Designing a minibinder against a PPPDE domain-containing protein

The target, a PPPDE domain-containing protein from Hyphomicrobiales: MAAALNSAGKGQHHTSRREADQRAGQYFVEFRSRYALSYGHTFLVHGRLNARGEVGQVTADQVAGLHPAGEGPQLWSVGHVVPVPSETGPSDGDLEDEYISARFRVVMDEAQYRRVAAYIRDKQETSPMWHAVLNNCNRWVGEVAQFMGLEAPSNTLLYPADYIASLRALNNGKVKEVEFTSDRVQ

The starting design, a 93-residue minibinder: RRRRLLRRLKEIHGRRRRFEQLLMEDVKELKERGEEVTISELFRLGISQIPSLPPDFENFDPDDPDDVEDFFFYFYNIFISFLRFVLRYLLYQ

Backbone model:
């Protein structure tokens, strides 16, 4: 078993822990899709990696994405025809790990994160309307990805899980962390 | 209730994906014959490929509010997904 880093070349049982420790204090943006009405929802979570170098428990203030306002399907339905009022915080299911259908994590330092987090906050404050075609959850997330220097899929009508998978594929080899969930849709 | 919802969503997403695969196979066959794929033809093909209802609808109880909710949840999700498929096909084929 190979040691990965500095104390590197030492004990094999410490490799994973040392990698996690080296990511402690680092930051992330993780693009996600979840199971939802009717074809899913695309959003992102962001924050600081925990002491184990993991995303950890996500809280509401760490969630950003564009979705129709309200609790029911009414504005979502109407928003397929005309723009409707939006919300940019968490929607129902965004905080439940079991609902994740795909994810793509980008790890960064504090300076990079502060720029991205400021962009996300500003985008949340300047996104009053949702439209299933013209300004949907995929487009919103793709614009954040582009701000980060990533390539975003041009087809924003892909189902959310396919959009996240495509985003990951377009950027494979440009950023470190790619993760597939075991709950990918067949 | 949350786990039942999750299982239902996963089933709907899987059936939607199979439905789209079959529909695109039909579209490909039409194109290979030199036929035009119009909006009318997409709807006709979609109707012919409507996924079967989940087995638990065979024991549907109209007096059970959960069964009624599941029925409309299933129908609503399939219909909306089909409309999005048609739009995506027209814009990005």
């Amino acid at each position: 078993m190979a040691a990965a880093l500095n104390s590197a070349g030492k004990g094999q049982h410490h490799t994973s822990r040392r990698e996690a420790d080296q990511r402690a204090g680092q930051y992330f943006v993780e693009f996600r899709s979840r199971y939802a009405l009717s074809y899913g929802h695309t959003f992102l979570v962001h924050g600081r990696l925990n002491a184990r170098g993991e995303v950890g428990q996500v809280t509401a203030d760490q969630v950003a994405g564009l979705h129709p306002a309200g609790e029911g399907p009414q504005l979502w339905s109407v928003g397929h025809v005309v723009p409707v009022p939006s919300e940019t915080g968490p929607s129902d299911g965004d905080l439940e790990d079991e609902y994740i259908s795909a994810r793509f994590r980008v790890v960064m330092d504090e300076a990079q994160y502060r720029r991205v987090a400021a962009y996300i906050r500003d985008k949340q404050e300047t996104s009053p309307m949702w439209h299933a075609v013209l300004n949907n959850c995929n487009r919103w997330v793709g614009e954040v990805a582009q701000f980060m220097g990533l390539e975003a899929p041009s087809n924003t009508l892909l189902y959310p899980a396919d959009y996240i998978a495509s985003l990951r594929a377009l950027n494979n080899g440009k950023v470190k962390e790619v993760e597939f969930t075991s709950d990918r849709v067949q | 209730r949350r786990r039942r919802l999750l299982r239902r969503l996963k089933e709907i997403h899987g059936r939607r994906r199979r439905f789209e695969q079959l529909l695109m196979e039909d579209v490909k066959e039409l194109k290979e014959r030199g036929e035009e794929v119009t909006i009318s033809e997409l709807f006709r093909l979609g109707i012919s490929q409507i996924p079967s209802l989940p087995p638990d609808f065979e024991n549907f109880d109209p007096d059970d509010p959960d069964d009624v909710e599941d029925f409309f949840f299933y129908f609503y999700n399939i219909f909306i997904s089909f409309l999005r498929f048609v739009l995506r096909y027209l814009l990005y084929q």

The site is mostly loops. Binder helix 1 runs past target Y35 to Y39, with acidic D92 and E96 near one end and Y159 and D162 near the other. Binder helix 3 meets the target helix bearing W76, S77 and H80, and the loop from N155 to Y159. All structures and binding outcomes here are computed, and none comes from an assay. Each variant is made from, and compared with, the best design so far, called the working design.

In the starting binder, R17 forms a salt bridge with target D162, while E20, N77 and R84 hydrogen-bond to target Y159, S38 and Y39, respectively. What verdict describes the predicted effect on binding of R17N, E20Y, N77S and R84T? Decline. The variant has no reliably modelled position on the target, so its contacts are unknown. Disturbing so many polar interactions at once may be the cause, but no single replacement can be blamed.

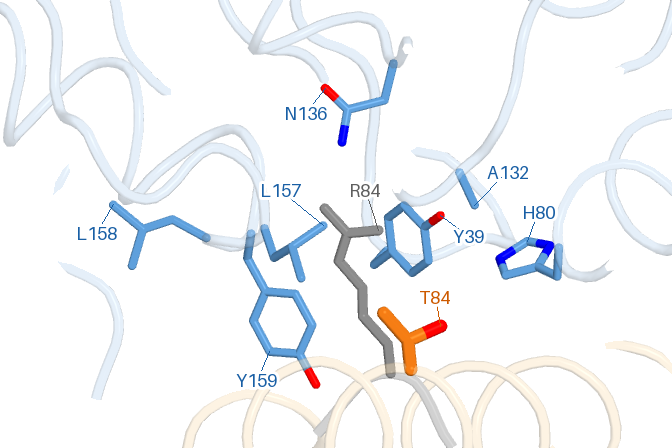
R84T near target Y39, L157 and Y159, with the old side chain gray, the new one orange and target residues blue. Only one of the repeated predictions is pictured each time, with dashes for its possible hydrogen bonds; some don't hold up in repeat predictions, and the text doesn't count them.

Binder L9 rests against target Y35, A36 and Y99, and I12 grazes target S38. What impact do L9A and I12M have on binding strength? Predicted strength increases. A9 keeps target Y35 and A36, and M12 brushes A36 and L37. Nearby, binder L5 and R16 gain contacts with target L37, although L6 and H13 lose some of theirs. A small residue at position 9 may let helix 1 settle better against the loop. Both replacements enter the working design.

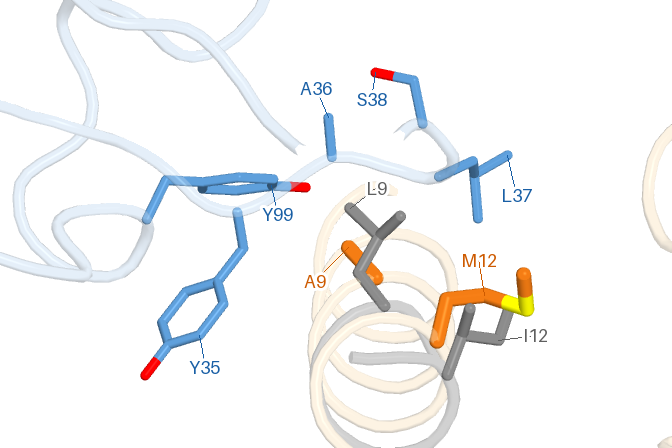
L9A and I12M beside target Y35, A36, L37, S38 and Y99.

Binder A9 now sits on target Y35 and A36, and R17 pairs with target D162. How would A9V and R17W change engagement with the target? They greatly weaken modelled engagement. V9 adds contact with target L37, but W17 loses the salt bridge and only skims target Y159 and V185. The missing charge, crowding by the branched valine, or both could be responsible.

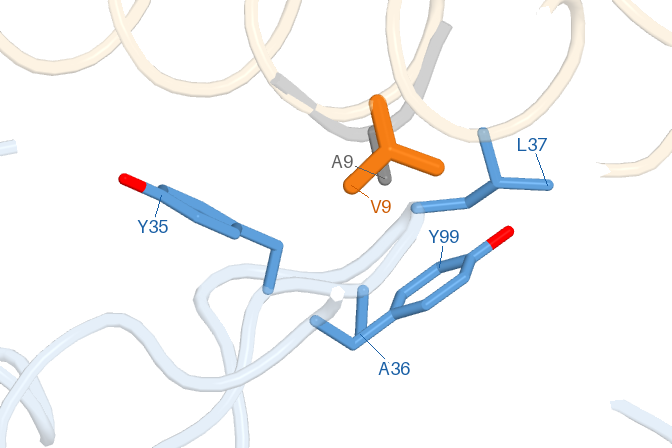
A9V among target Y35, A36, L37 and Y99.

Binder R8 and N77 lightly touch the target around L37, R84 hydrogen-bonds to target Y39 and several backbone groups, and L87 lies on target V133 and L157. Are R8Q, N77Y, R84P and L87I predicted to strengthen or weaken binding? To weaken it sharply. Q8 stays marginal, Y77 finds no stable partner, and I87 keeps only target L157. P84 touches target Y39 and Y159 without hydrogen bonds. Proline lacks a backbone NH and may well distort helix 3.

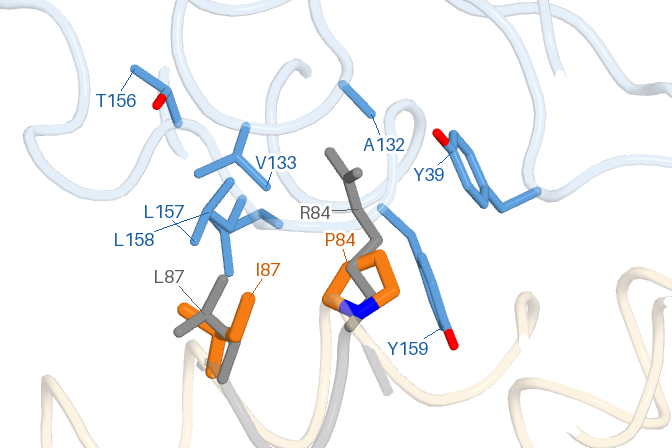
R84P and L87I near target Y39, V133, L157 and Y159.

Binder F73 leans on target L37, while Y92 contacts target N155 and hydrogen-bonds to the S154 backbone. Would F73Y and Y92M tighten or loosen the grip? Loosen it, by prediction. Y73 keeps target L37 and adds P73, but M92 makes no lasting contact. Releasing this end of helix 3 plausibly costs more than the added packing returns.

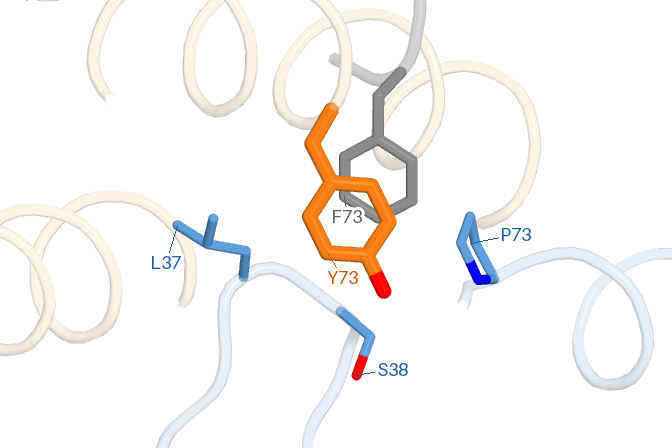
F73Y beside target L37, S38 and P73.

Binder N77 only grazes target L37, S38, Y39 and W76, whereas R84 hydrogen-bonds to target Y39 and the backbone of A132, T156 and L157. What is the computed consequence of N77Y with R84L? Improvement. Y77 packs against target L37, S38 and W76, L84 rests on target Y39, and binder E20 gains a hydrogen bond to target Y159. The tyrosine ring may fill space that asparagine leaves open, though the replacements are not tested apart here. Both are carried forward.

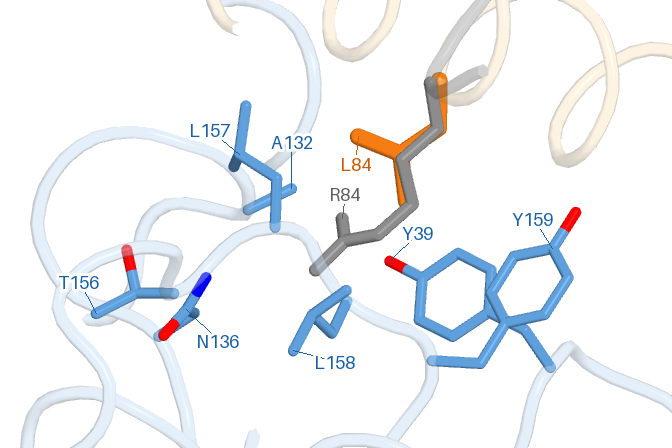
R84L near target Y39, A132, T156 and L157.

Binder E20 hydrogen-bonds to target Y159, and I80 lies against target W76 and H80. What do E20R and I80Y do to binding strength? It is predicted to decrease. R20 switches to a salt bridge with target D162, and Y80 adds a hydrogen bond to target S77. These gains do not explain the result. Losing the glutamate's bond, or placing another positive charge beside binder R16 and R17, may outweigh them.

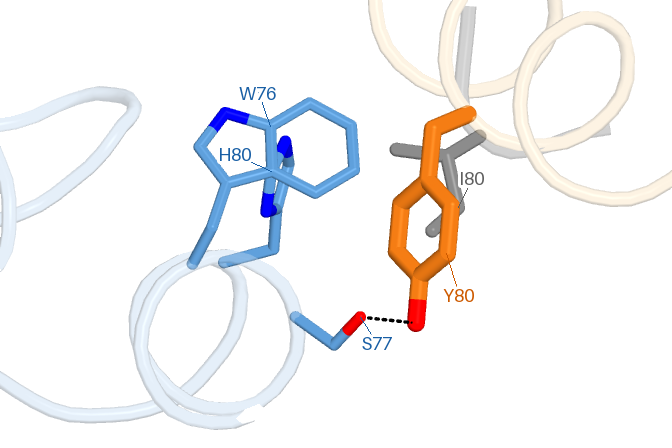
I80Y against target W76, S77 and H80.

Binder R2 forms salt bridges with target D92 and E96, and R16 hydrogen-bonds to the target backbone at A36, L37 and S38. How would R2K and R16T alter engagement? Predicted engagement becomes much weaker. K2 holds only target E96, and T16 merely touches target Y159. Threonine is probably too short to reach the loop backbone that arginine secures, although the lysine may share the cost.

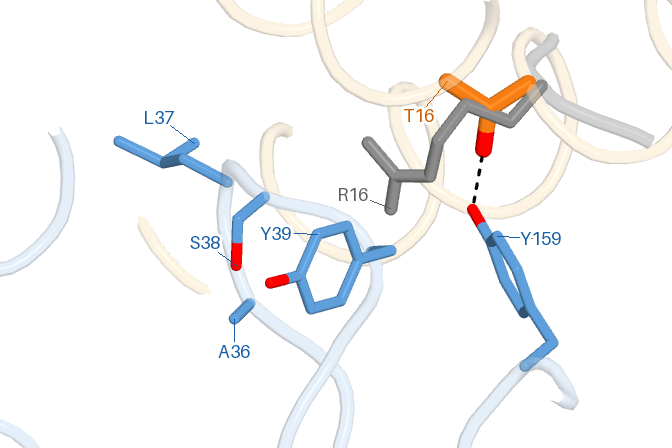
R16T near target A36, L37, S38, Y39 and Y159.

Binder S81 brushes target Y39 and Y159, and L87 contacts target V133 and L157. Should S81Q with L87I strengthen or weaken binding? The pair is predicted to weaken it. Q81 gains nothing from its extra length, and I87 keeps only target V133. The contacts offer little explanation, though glutamine may fit poorly and isoleucine generally suits a helix less well than leucine.

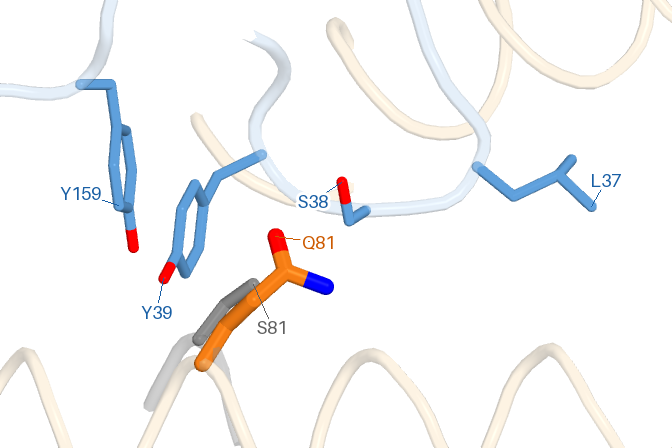
S81Q beside target L37, S38, Y39 and Y159.

Binder R2 pairs with target D92 and E96, and I80 meets target W76 and H80. Would R2F and I80F make the grip tighter or looser? Neither, likely, as predicted binding stays about level. F2 trades the salt bridges for packing against target E96 and Y99, while F80 adds target S77. A loss at one position could be masking a gain at the other. The working design stays as it is.

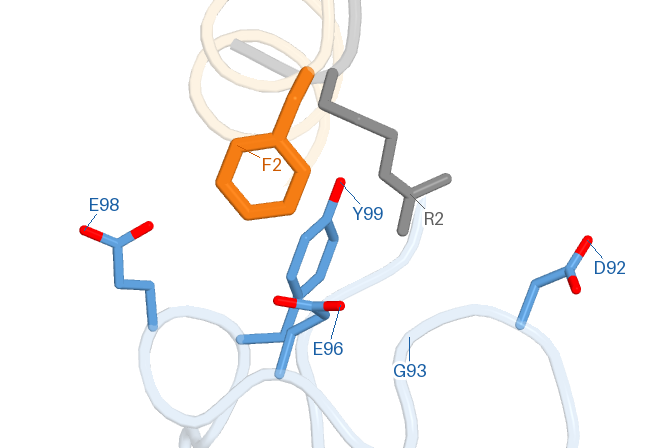
R2F near target D92, E96, E98 and Y99.

Binder A9 and H13 both touch target Y35, and A9 also meets target A36. How is the predicted effect of A9N with H13R best summed up? A steep decline. No dependable bound arrangement emerges, so there are no new contacts to read. Both side chains grow longer, and one possibility is that they push helix 1 off the loop.

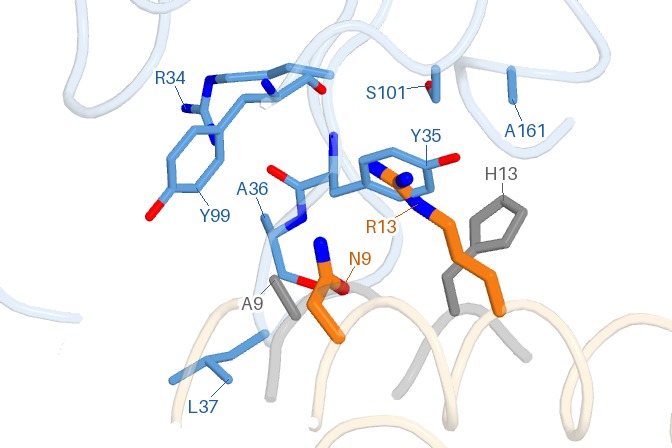
A9N and H13R, with the variant laid onto the earlier design's pose, near target Y35, A36, L37 and Y99.

Binder L6 nestles against target E98 and Y99, one turn from the salt bridges of binder R2. What is the impact of R2Y and L6F? Computed binding strength falls sharply. Y2 has no steady partner, while F6 keeps the leucine's packing, adds target Y35 and loses a backbone hydrogen bond to target Y99. Unlike the earlier phenylalanine at position 2, tyrosine offers nothing in place of the salt bridges, and the bulk of F6 may also shift the helix.

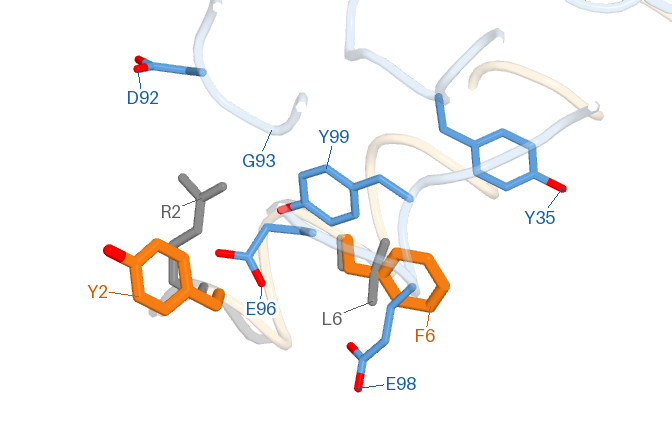
L6F and R2Y near target Y35, D92, E96, E98 and Y99.

Binder I78 has no regular contact with the target, and L84 rests on target Y39. How would I78M and L84R affect engagement? They leave modelled engagement about the same, and neither is kept. M78 stays out of contact, while R84 recovers its hydrogen bonds to target Y39, A132, T156 and L157. Those bonds may only repay the cost of taking a charged group out of water. This also suggests that N77Y supplies much of the earlier gain.

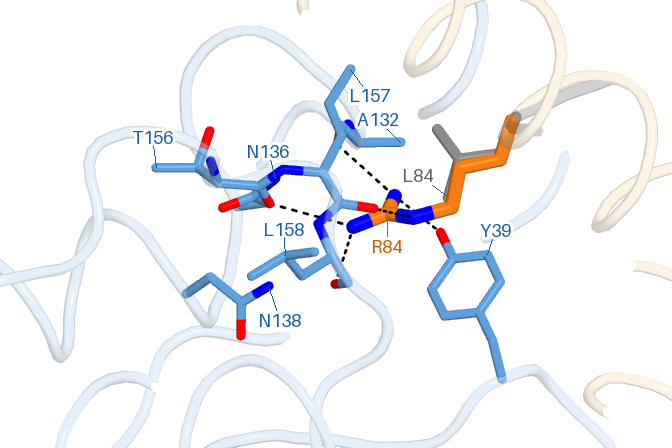
L84R beside target Y39, A132, T156 and L157.

Binder R17 pairs with target D162, while R88 lies along target L157 and L158 and hydrogen-bonds to the L157 backbone. Are R17K and R88M expected to strengthen or weaken binding? To weaken it greatly. K17 preserves the salt bridge, but M88 loses hold of the target, and binder L84 and L87 also lose packing. This points toward R88 as an anchor for helix 3, without isolating it.

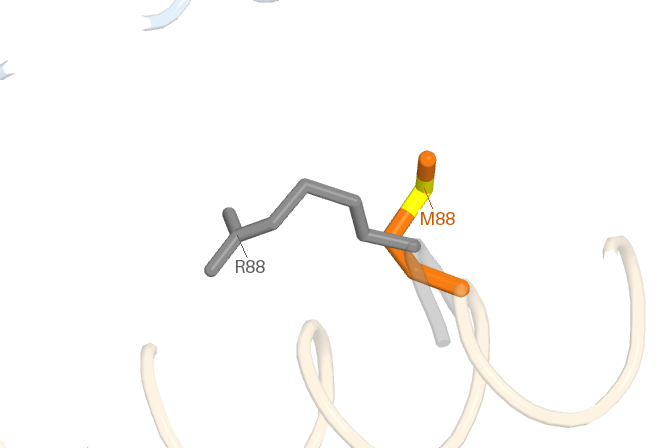
R88M, with the old binder laid onto the new pose and no target residue close enough to draw.

Binder L87 spans target V133 and L157, next to the backbone bond made by binder R88. Would L87W and R88L tighten or loosen the grip? The predicted grip loosens considerably. W87 touches only target V133. L88 still packs against target L157, but its side chain cannot donate a hydrogen bond. Nonpolar contact alone seems insufficient there, and the large tryptophan may add strain.

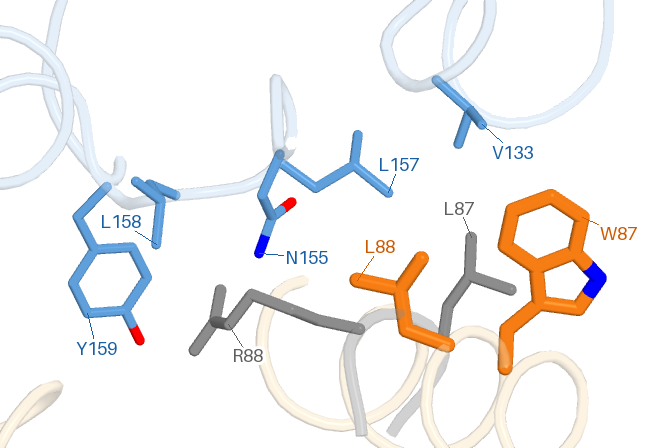
R88L and L87W near target V133, N155, L157 and L158.

Binder R2 reaches target D92 and E96, whereas P54 sits in a binder loop without stable target contact. Which word fits the predicted effect of R2S with P54L? Decline. S2 makes a backbone hydrogen bond to target Y99 but no salt bridges, and L54 remains uninvolved. Lost charge pairing is a plausible cause, though removing proline could also make the binder's loop floppier.

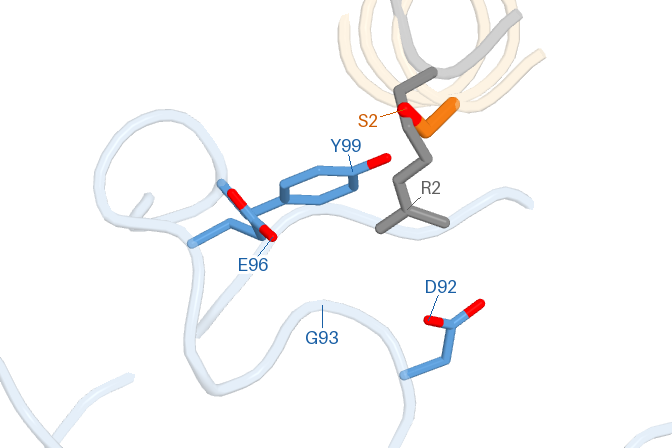
R2S near target D92, G93, E96 and Y99.

Binder R8 skims target L37, and R88 holds target L157 and L158. How does binding strength respond to R8M and R88K? It drops steeply in the prediction. M8 packs against target L37, but binder L5 and M12 lose that contact. K88 touches target L157 without the backbone bond. Lysine keeps the charge, so arginine's reach and hydrogen-bonding geometry may be what matters, alongside the disturbance on helix 1.

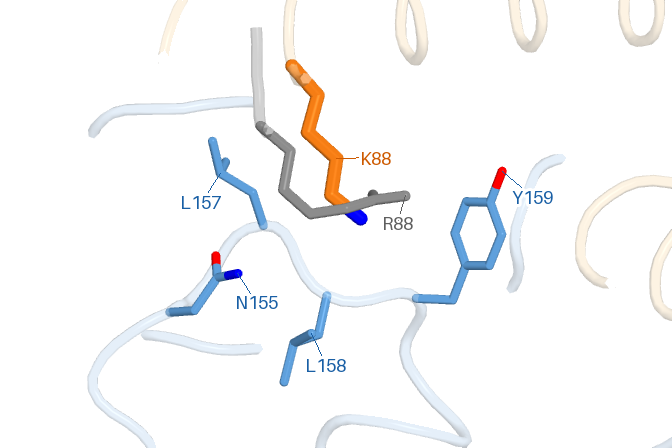
R88K beside target N155, L157, L158 and Y159.

Binder I80 contacts target W76 and H80, S81 grazes target Y39 and Y159, and R1 and L83 have no consistent target partners. How would R1M, I80F, S81A and L83Y change engagement? They strengthen predicted engagement, and all are kept. F80 packs against target Y39, W76, S77 and H80 and makes a backbone hydrogen bond to Y39. Y83 rests on target H80 and bonds to its backbone. M1 stays free, A81 remains marginal, and binder L87 loses its packing. The new rings probably cover the target helix more fully, though no replacement can be credited alone.

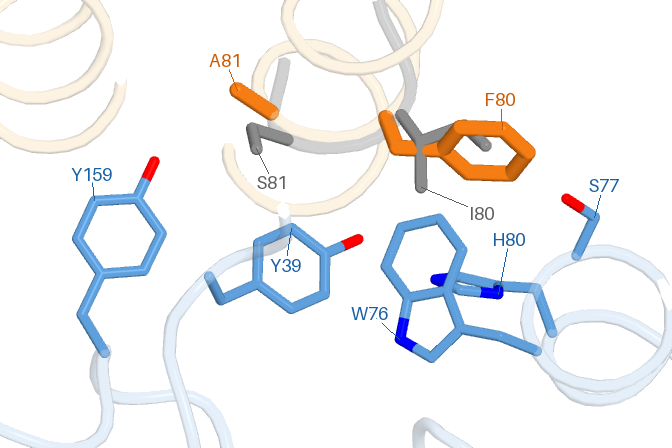
I80F and S81A among target Y39, W76, S77, H80 and Y159.

This variant is the best overall and is predicted to bind far better than the start. It carries R1M, L9A, I12M, N77Y, I80F, S81A, L83Y and R84L.

Its sequence: MRRRLLRRAKEMHGRRRRFEQLLMEDVKELKERGEEVTISELFRLGISQIPSLPPDFENFDPDDPDDVEDFFFYFYYIFFAFYLFVLRYLLYQ

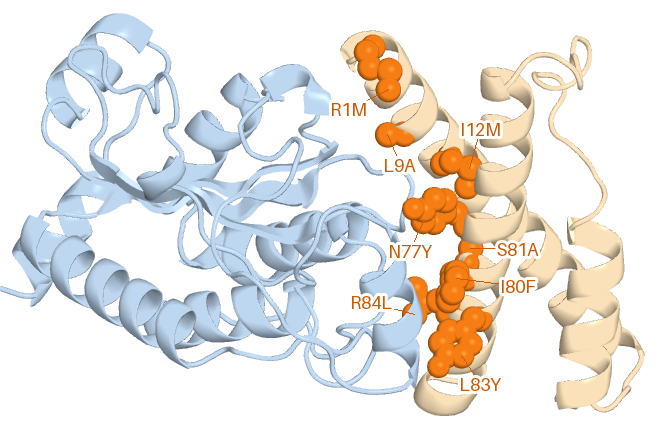
The whole final complex, with the target pale blue, the binder pale orange and side chains that differ from the start as orange spheres.

On binder helix 1, the predictions favor long polar side chains around a compact nonpolar patch. R2 pairs with target D92 and E96, R16 holds the target backbone from A36 to S38, R17 meets target D162, and E20 bonds to target Y159. Among them, a small A9 lies against target Y35 and A36, L5 and M12 cover target L37, and L6 meets target Y99.

On helix 3, they favor aromatic rings at binder positions 77, 80 and 83, facing target L37 to Y39, W76 and H80. Position 84 accepts leucine or arginine, while binder R88 and Y92 hold the target loop around L157. Because replacements come in groups, these preferences remain inferences. The predictions argue against enlarging A9, shortening R16, putting proline in helix 3, replacing R88 even with lysine, and giving up a salt bridge with nothing in return.